The target is an N-acetyltransferase domain-containing protein, or possibly one domain of it: MLNKIVPYEENYHDNLIDIWYKAVCHTHTFLTDEDIEFYHQMLQNGALNEVEIWLELNENKEPTGFIGLDGAKIEMLFVDPKYHGRGIGSRLIKHAEKLKGSNLQVDVNEQNDGAYTFYKRFGFVQIGRSELDSSGRPFPLLHLVIKS

The starting binder is a nanobody of 125 residues: DVQLVESGGGLVNPGGSLRLSCAASGRTFSIRLSGWFRQAPGKEREFVVAIFRKGGTFDAVSLEGRFTISRDNAKNTVYLQINSLRPEDTAVYYCASMKRLPGLSENMIEYGFYWGQGTLVTVSS

Predicted starting complex, target first:
Amino acid sequence: MLNKIVPYEENYHDNLIDIWYKAVCHTHTFLTDEDIEFYHQMLQNGALNEVEIWLELNENKEPTGFIGLDGAKIEMLFVDPKYHGRGIGSRLIKHAEKLKGSNLQVDVNEQNDGAYTFYKRFGFVQIGRSELDSSGRPFPLLHLVIKS
Amino acid sequence: DVQLVESGGGLVNPGGSLRLSCAASGRTFSIRLSGWFRQAPGKEREFVVAIFRKGGTFDAVSLEGRFTISRDNAKNTVYLQINSLRPEDTAVYYCASMKRLPGLSENMIEYGFYWGQGTLVTVSS
């Protein structure tokens, strides 16, 4: 492969924070500016150590996207907006599937048709739905698992 | 599904120290971040310090390292050690927790904090 998926190392920390920030600001309909800045501070101060991270490097060894896993659950998937439409997200999920097998899971907001369509096309199927999010707010979650 | 109960507040002299406790019950295994906020009279609630599930910590820079968080996992309890207390530290201190880090996934909407009832710290002037 011309691009390479590698495990996280500390030297990538700032690059991944920048990818996260750009991605969230690009799609910021989910968070207020205040929330974005609090979570930016969290990531700067160690949040990336809370999940298992794999990232894709381009030909120049620059990070272009990353996936964060907690066991078999996808907790993070961010692609630098500059590199959208190049299959980076799909390759990161495929790598996670090789690592975790048929138990790979993700939650998506029911209102996010784009994300649901993306995971469905990859081969995820809905196994459940929660009417309230994990904080009790009326933002339903769809629970997806990869079809094996 | 997570309940938080603070204790340890009270009246202290300037320069003194105080340790606050936050006991968590319910589905505590899913907590990813625990922390402390405070609200002085007439002011907005402000962030003080937090600890990640795996042990990393971060604090508000303006507090100059006088506030230290620690955790006892066996007791599901988080502590706030406050040193070199000043009258401006007078506030209600709130324990807070999050089960997920919603800013870490662009396909997730914002999650809020679970909050305790608060415990009053008064530093005599």
């Amino acid at each position: 492969m011309l691009n390479k998926i590698v495990p996280y190392e500390e030297n990538y920390h700032d690059n991944l924070i920048d990818i996260w920030y750009k991605a969230v600001c690009h799609t910021h309909t989910f968070l207020t500016d205040e929330d974005i800045e609090f979570y930016h501070q969290m990531l700067q101060n160690g949040a990336l150590n809370e999940v298992e991270i794999w990232l894709e490097l381009n030909e120049n060894k620059e990070p272009t996207g990353f996936i964060g896993l907690d066991g078999a659950k996808i907790e993070m998937l961010f692609v630098d907006p500059k590199y959208h439409g190049r299959g980076i997200g799909s390759r990161l999920i495929k790598h996670a599937e090789k690592l975790k097998g048929s138990n790979l899971q993700v939650d998506v907001n029911e209102q996010n048709d784009g994300a649901y369509t993306f995971y469905k096309r990859f081969g995820f199927v809905q196994i459940g739905r929660s009417e309230l999010d994990s904080s009790g707010r009326p933002f339903p979650l769809l629970h997806l698992v990869i079809k094996s | 599904d997570v309940q938080l109960v603070e204790s340890g507040g009270g009246l202290v002299n300037p320069g003194g120290s105080l340790r606050l406790s936050c006991a968590a019950s319910g589905r505590t295994f899913s907590i990813r971040l625990s922390g402390w906020f405070r609200q002085a009279p007439g002011k907005e609630r402000e962030f003080v310090v937090a600890i990640f599930r795996k042990g990393g910590t971060f604090d508000a820079v303006s507090l100059e390292g006088r506030f230290t968080i620690s955790r006892d996992n066996a007791k599901n309890t988080v502590y706030l050690q406050i040193n070199s207390l000043r009258p401006e530290d007078t506030a209600v201190y709130y324990c807070a927790s999050m089960k997920r880090l919603p800013g870490l996934s662009e396909n997730m909407i914002e999650y809020g904090f679970y909050w305790g009832q608060g415990t009053l710290v008064t530093v005599s002037s």

Both chains are numbered sequentially, without an antibody numbering scheme. The target's site combines a largely nonpolar helical surface (Phe38, Tyr39, Met42), strands bearing charged residues (Asp70, Lys73, Glu75, Asp107), and loops that include Phe30 and Asp133 to Phe139. At the start, the binder's CDR1 Arg32 forms salt bridges with the target's Asp70 and Glu75, CDR2 lies against the target from Phe38 to Glu50, and CDR3 reaches across helix, strands and loops.

All structures and binding effects here are computed, and however reasonable they seem, none has been measured. Each trial changes the binder and is compared with the parent, the best design up to that point.

## Trial 1: CDR2 and CDR3

Phe52Leu + Asn107Pro is predicted to be advantageous and becomes the parent. In CDR2, the smaller Leu52 keeps the ring's contacts with the target's Met42, Gly46, Ala47 and Glu50, giving up only Asn45. In CDR3, Asn107 only grazes the target, whereas Pro107 packs against its Phe30. Proline offers a nonpolar ring and a restrained backbone, both plausibly useful beside an aromatic residue. The pose also shifts, and the salt bridge from binder Arg53 to target Asp70 is among the losses, so neither change can take sole credit.

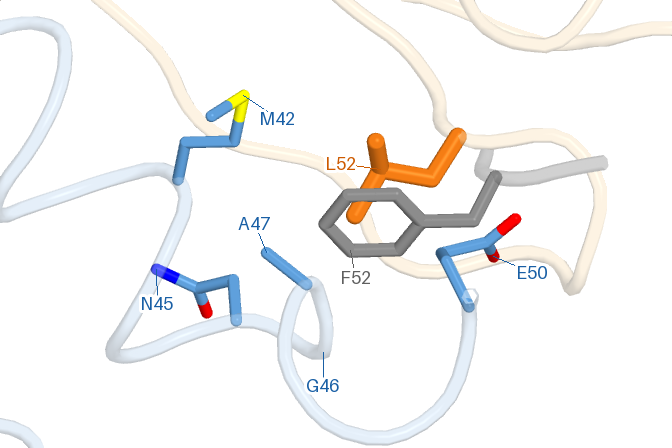
Phe52Leu beside the target's Met42, Asn45, Gly46, Ala47 and Glu50, with the old side chain gray, the new one orange and target residues blue. Dashes in these pictures mark polar contacts in a single prediction; a bond that most other predictions lack is treated as absent in the text.

## Trial 2: late CDR3

Met108Gly + Glu110Asp is predicted to be tolerated, with no clear gain, and the parent stays. Met108 packs against the target's Phe38 and Tyr39 and makes backbone hydrogen bonds to Asp35 and Tyr39; glycine keeps only faint contacts. Either acid at position 110 just brushes the target loop around Asp133. A new hydrogen bond from binder Glu106 to target Asn112 may offset the loss.

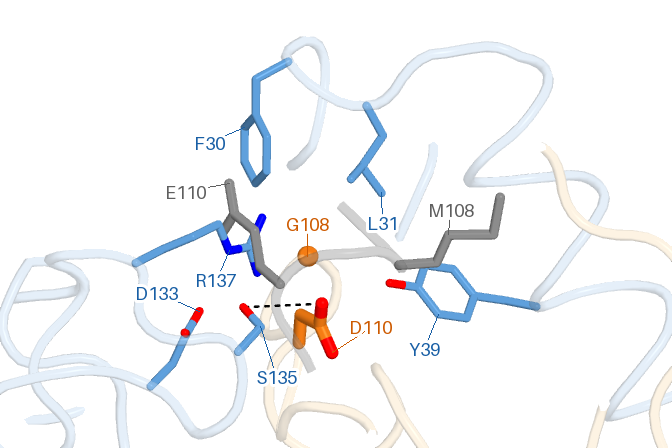
Met108Gly + Glu110Asp, with the old binder overlaid on the new pose, near the target's Phe30, Leu31, Tyr39, Asp133, Ser135 and Arg137.

## Trial 3: positions 52 and 109

With Leu52Arg + Ile109Tyr, predicted affinity is far lower. No reliable pose emerges, so the new contacts are unknown. Arginine would bring a long, charged side chain to the mostly nonpolar patch that leucine covers, which is a likely problem. Ile109 has no stable contact to lose, but tyrosine there could still disturb CDR3.

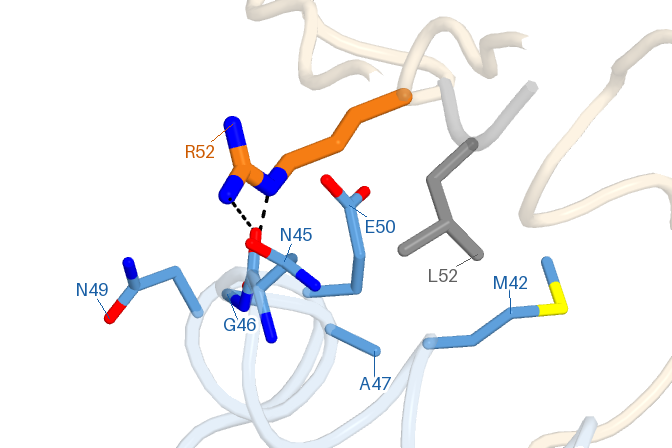
Leu52Arg with the target's Met42, Asn45, Gly46, Ala47, Asn49 and Glu50.

## Trial 4: the CDR2 glycines

Gly55Asn + Gly56Asp is predicted to be severely damaging. In the parent these glycines lightly touch the target's Glu50 and Asn45, respectively, and the variant cannot be placed with confidence. Glycine permits backbone angles that most residues disfavor, so the pair may matter for the shape of the loop.

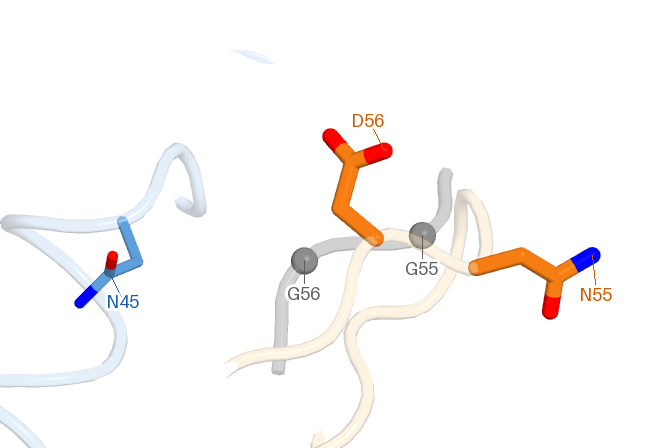
Gly55Asn + Gly56Asp near the target's Asn45.

## Trial 5: two CDR3 tyrosines

Tyr111His + Tyr114Asn leaves predicted affinity essentially unchanged, and the parent is kept. Neither tyrosine holds a consistent contact in this parent. His111 only skims the target's Ser135, and Asn114 remains unengaged, so little is lost or gained.

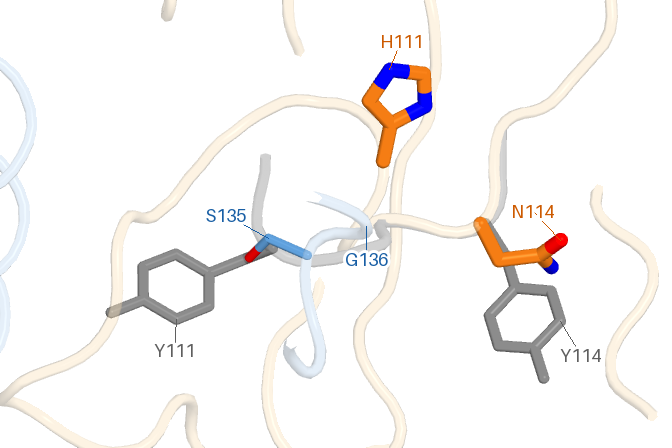
Tyr111His + Tyr114Asn, with the old binder overlaid on the new pose, near the target's Ser135 and Gly136.

## Trial 6: positions 52 and 104

Predicted affinity is lower for Leu52Phe + Leu104Ala. Phe52 regains the target's Asn45, but the larger difference is in CDR3. Leu104 nestles among the target's Trp20, Tyr39, Leu43, Met76 and Phe78, with a backbone hydrogen bond to Trp20, while alanine scarcely reaches Phe78. Emptying this hydrophobic pocket probably costs more than binder Arg32 recovers by pairing with target Glu75 in the shifted pose.

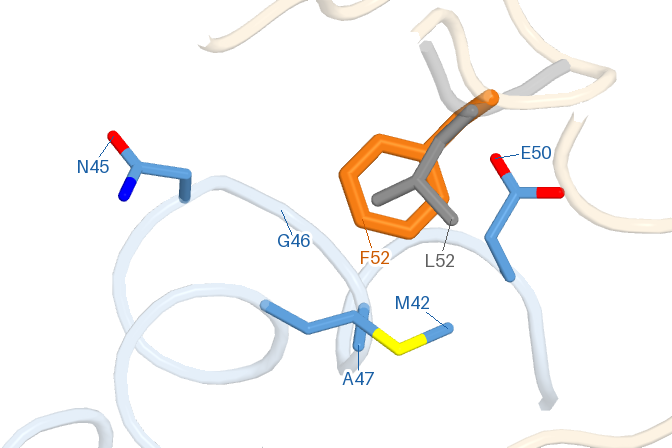
Leu52Phe against the target's Met42, Asn45, Gly46, Ala47 and Glu50.

## Trial 7: positions 56 and 59

Gly56Tyr + Asp59Thr is predicted to be damaging. Both CDR2 positions go from marginal to definite contact: Tyr56 packs against the target's Asn45, Gly46 and Asn49 and hydrogen bonds to Asn49, and Thr59 makes a backbone hydrogen bond to target Gln41. These additions do not explain the decline, though replacing the glycine may strain the loop.

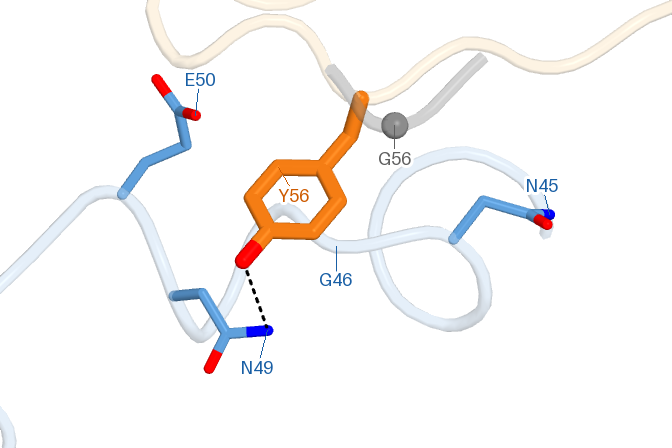
Gly56Tyr beside the target's Asn45, Gly46, Asn49 and Glu50.

## Trial 8: positions 111 and 112

For Tyr111Phe + Gly112Phe, predicted affinity is higher, and both changes are carried forward. The previously unengaged position 111 now lightly touches the target's Tyr39 and Ser134. Position 112 exchanges a glancing contact with target Asp133 for packing against target Phe38. Binder Met98 also settles on Phe38, and binder Glu106 on target Phe139. Covering an aromatic surface with nonpolar side chains is a plausible source of the gain.

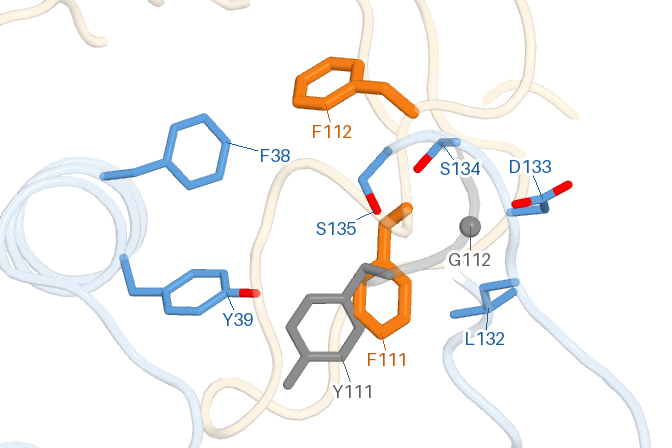
Tyr111Phe + Gly112Phe with the target's Phe38, Tyr39 and Leu132 to Ser135.

## Trial 9: two CDR3 charges

Arg100Ser + Glu106Gly lowers predicted affinity. Serine gives up arginine's salt bridge to the target's Asp107, but also removes a positive charge from beside the target's Lys73. Gly106 retains the backbone hydrogen bond to target Tyr39 and loses the packing on Phe139. Framework Val61 also comes away from the target's Glu37 and Gln41, leaving several possible causes.

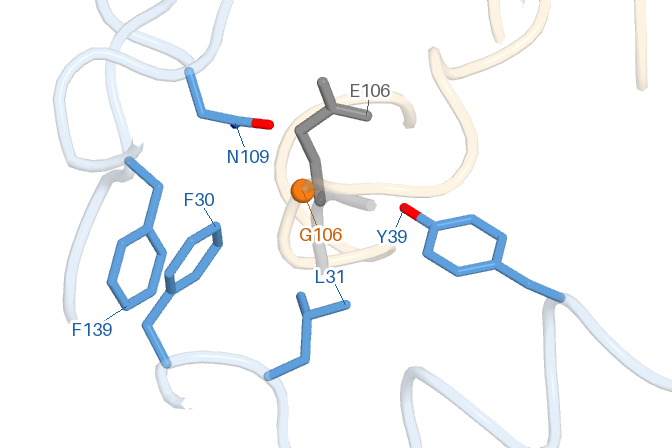
Glu106Gly near the target's Phe30, Leu31, Tyr39, Asn109 and Phe139.

## Trial 10: positions 52 and 59

Leu52Phe + Asp59Asn is predicted to be strongly damaging. Phe52 touches the same target residues as leucine, and Asn59, like aspartate, only grazes target Gln41. Farther away, binder Met98 leaves target Phe38 and binder Glu106 leaves target Phe139. The local contacts do not account for so large a drop.

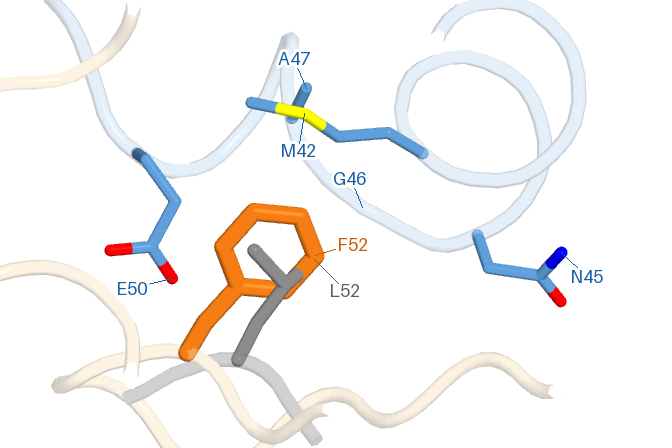
Leu52Phe and the target's Met42, Asn45, Gly46, Ala47 and Glu50.

## Trial 11: CDR1 and CDR2

With Leu33Ile + Gly56Pro, predicted affinity is lower. Leu33 brushes the target's Phe38 and Met42, and isoleucine only Met42; Pro56 stays as marginal to target Asn45 as glycine. With so little difference in contacts, backbone restriction by proline is one possible explanation.

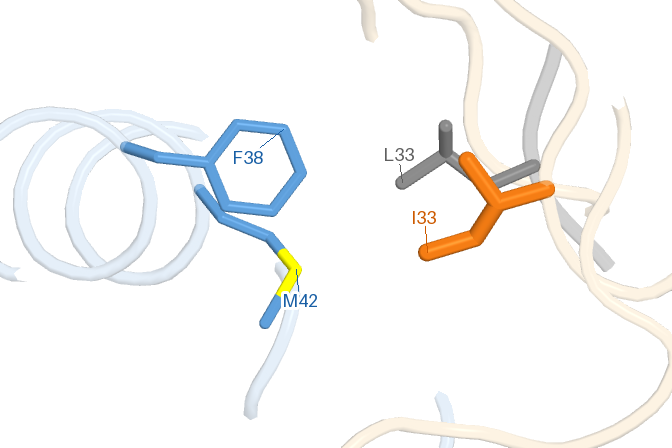
Leu33Ile near the target's Phe38 and Met42.

## Trial 12: positions 56 and 103

Gly56Asn + Gly103Asp is predicted to be damaging. Asn56 gains packing on the target's Gly46. Asp103 trades glycine's faint contacts with the target's Glu75, Met76 and Phe78 for a backbone hydrogen bond to Tyr39. Meanwhile binder Met98, Leu101 and Glu106 lose packing, which suggests that CDR3 sits less well. All four replacements of Gly56 so far belong to poorer designs, although none is tested alone.

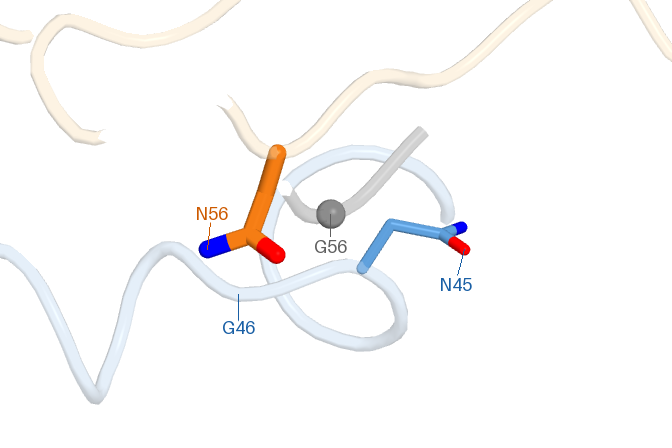
Gly56Asn beside the target's Asn45 and Gly46.

## Trial 13: positions 55 and 103

Predicted affinity falls with Gly55Tyr + Gly103Lys. Where the glycines make only light contact, Tyr55 packs on the target's Asn49 and forms a backbone hydrogen bond to Glu50, and Lys103 bonds to the backbone of target Asp107. However, binder Lys54 loses its bond to the target's Asn49 backbone, and binder Glu106 slips off target Phe139. The new contacts may come at the expense of established ones.

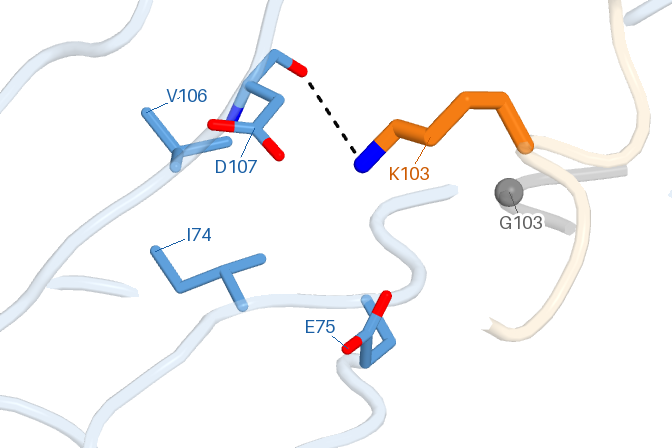
Gly103Lys with the target's Ile74, Glu75, Val106 and Asp107.

## Trial 14: positions 53 and 104

Arg53Pro + Leu104Ser is predicted to be damaging. Pro53 packs on the target's Glu50, which arginine hardly reaches, but Ser104 holds none of leucine's pocket contacts. The pose shifts, and binder Arg32 loses its bond to the target's Glu50 backbone. Together with the alanine variant, this suggests that position 104 needs nonpolar bulk.

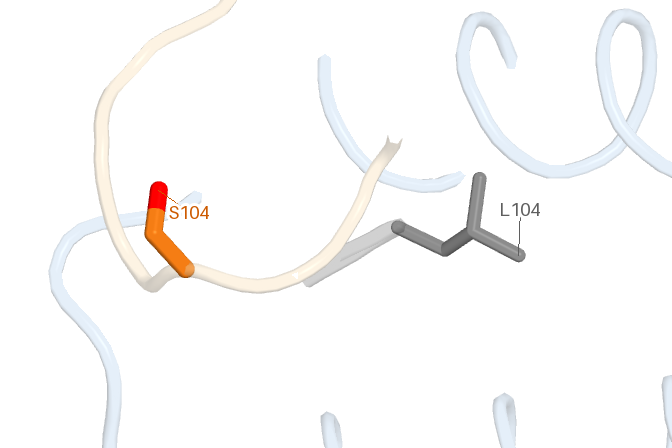
Leu104Ser, with the old binder overlaid on the new pose and no target residue near enough to draw.

## Trial 15: positions 52 and 102

For Leu52Phe + Pro102Leu, predicted affinity is much lower. Phe52 again adds the target's Asn45. Pro102 rests on the target's Tyr39 and Met42, whereas Leu102 only skims the acidic Glu75 and Asp107, poor partners for a hydrocarbon side chain. Binder Met98 and Glu106 lose their packing too, so the loop may be giving up good contacts without finding replacements.

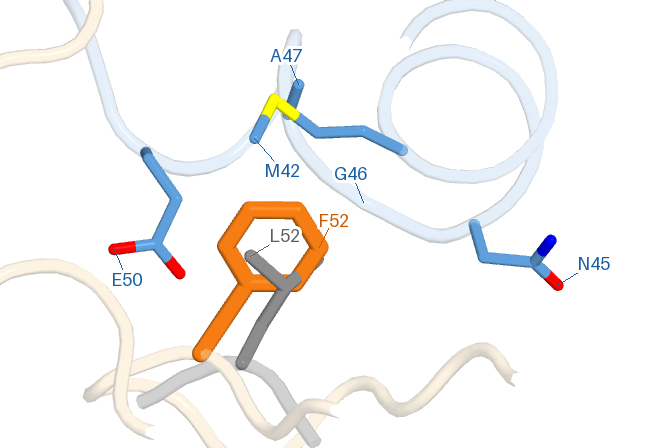
Leu52Phe beside the target's Met42, Asn45, Gly46, Ala47 and Glu50.

## Trial 16: positions 103 and 112

Gly103Ile + Phe112Tyr is predicted to be damaging. Ile103 gains a backbone hydrogen bond to the target's Tyr39, but Tyr112 lies against target Asp133 instead of Phe38, and binder Met98, Glu106 and Met108 each lose a packing contact. The added hydroxyl may draw the ring toward polar surroundings and away from its aromatic partner.

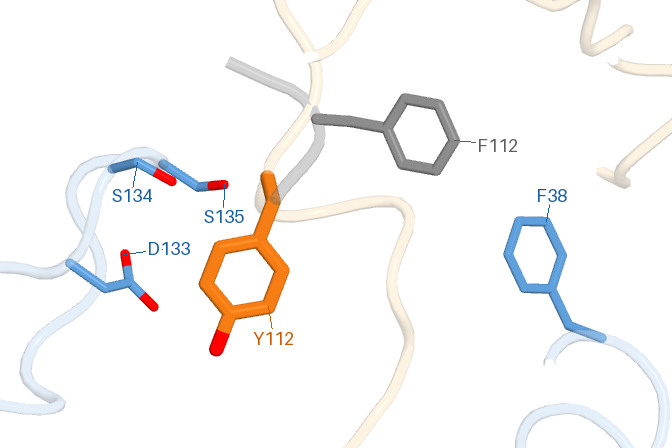
Phe112Tyr with the target's Phe38, Asp133, Ser134 and Ser135.

## Trial 17: early CDR3

Met98Ala + Arg100Ser + Pro102Ser + Gly103Gln is predicted to be advantageous, and all four changes enter the parent. Ala98 gives up the target's Phe38, and Ser100 sheds both the salt bridge to target Asp107 and the repulsion from target Lys73. Ser102 moves from proline's site on the helix to target Glu75, a reasonable neighbor for a small polar residue. Gln103 makes a backbone hydrogen bond to target Tyr39 and packs on Leu141.

Unchanged binder residues respond too: Leu101 gains a backbone hydrogen bond to target Glu75, Ser105 packs on target His28, and Pro107 on target Leu31, although Leu104 loses its packing on target Trp20. The benefit probably comes from reseating the loop as a whole, since Arg100Ser and the bond between position 103 and Tyr39 both also occur in poorer designs.

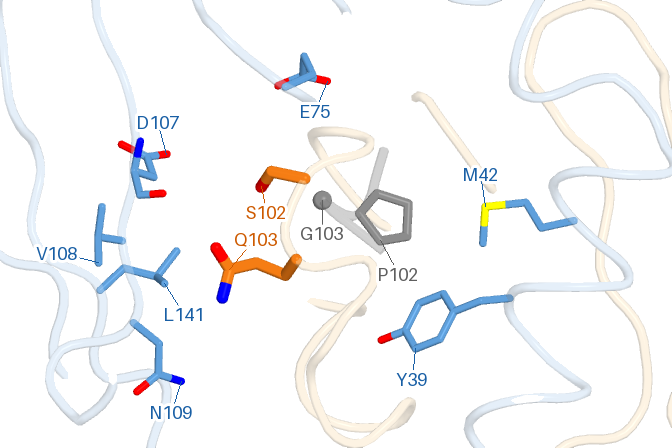
Pro102Ser + Gly103Gln among the target's Tyr39, Met42, Glu75, Asp107, Val108, Asn109 and Leu141.

## Trial 18: positions 52 and 102 in the new parent

Leu52Phe + Ser102Asp gives lower predicted affinity. Phe52 adds no new partner, and binder Lys54 loses its backbone hydrogen bond to target Glu50. Asp102 forms a salt bridge with the target's Lys73, but lies against Glu75 and close to Asp107. In this patch of mixed charge, repulsion may cancel the attraction.

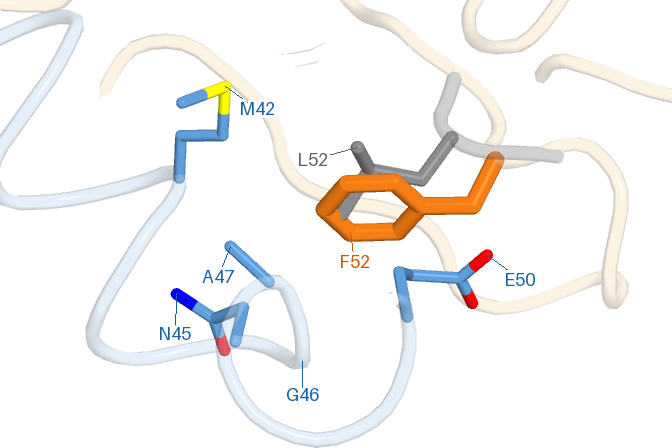
Leu52Phe next to the target's Met42, Asn45, Gly46, Ala47 and Glu50.

## The resulting design

The best design overall comes from trial 17 and carries Phe52Leu + Met98Ala + Arg100Ser + Pro102Ser + Gly103Gln + Asn107Pro + Tyr111Phe + Gly112Phe. Its predicted affinity is far higher than that of the starting nanobody, and its interface is modelled with confidence.

Its sequence is: DVQLVESGGGLVNPGGSLRLSCAASGRTFSIRLSGWFRQAPGKEREFVVAILRKGGTFDAVSLEGRFTISRDNAKNTVYLQINSLRPEDTAVYYCASAKSLSQLSEPMIEFFFYWGQGTLVTVSS

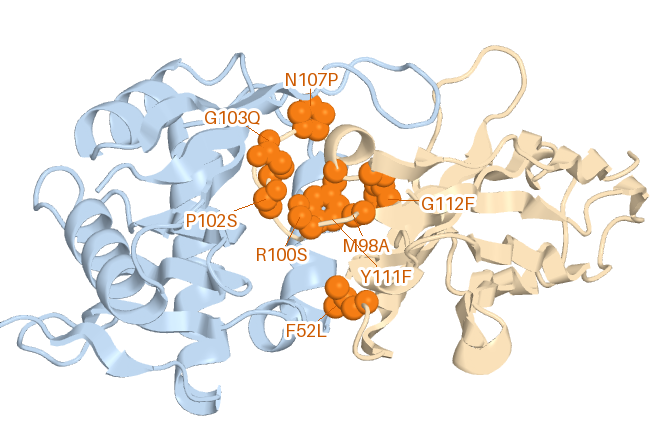
The whole final complex, with the target pale blue, the binder pale orange and side chains that differ from the start shown as orange spheres.

## What the predictions favor

The predictions favor nonpolar cover for the target's helical surface. Binder Phe47, Phe58, Phe111 and Phe112 gather around target Phe38, Leu104 occupies the pocket by target Tyr39, Leu43 and Met76, and Pro107 meets target Phe30 and Leu31. At binder position 52, leucine is the preferred cover for target Met42, Gly46 and Ala47: every return to phenylalanine fares worse, though always alongside another change.

Polar contacts complete the modelled interface. Binder Arg32 pairs with target Asp70 and Glu75, Lys54 bonds to the target at Asn49 and Glu50, and Phe113 and Trp115 hold the target's Asp133 and Ser134. Near the target's mixed charges, the favored combination is small, neutral serines at binder positions 100 and 102, with glutamine at 103.

Since no change is tested alone, the cautions are inferences. The predictions argue against shrinking the binder's Leu104, replacing Gly55 or Gly56, placing a charge at 52 or 102, and adding a hydroxyl to Phe112. On this target, an extra contact appears to help only when the rest of the loop still fits.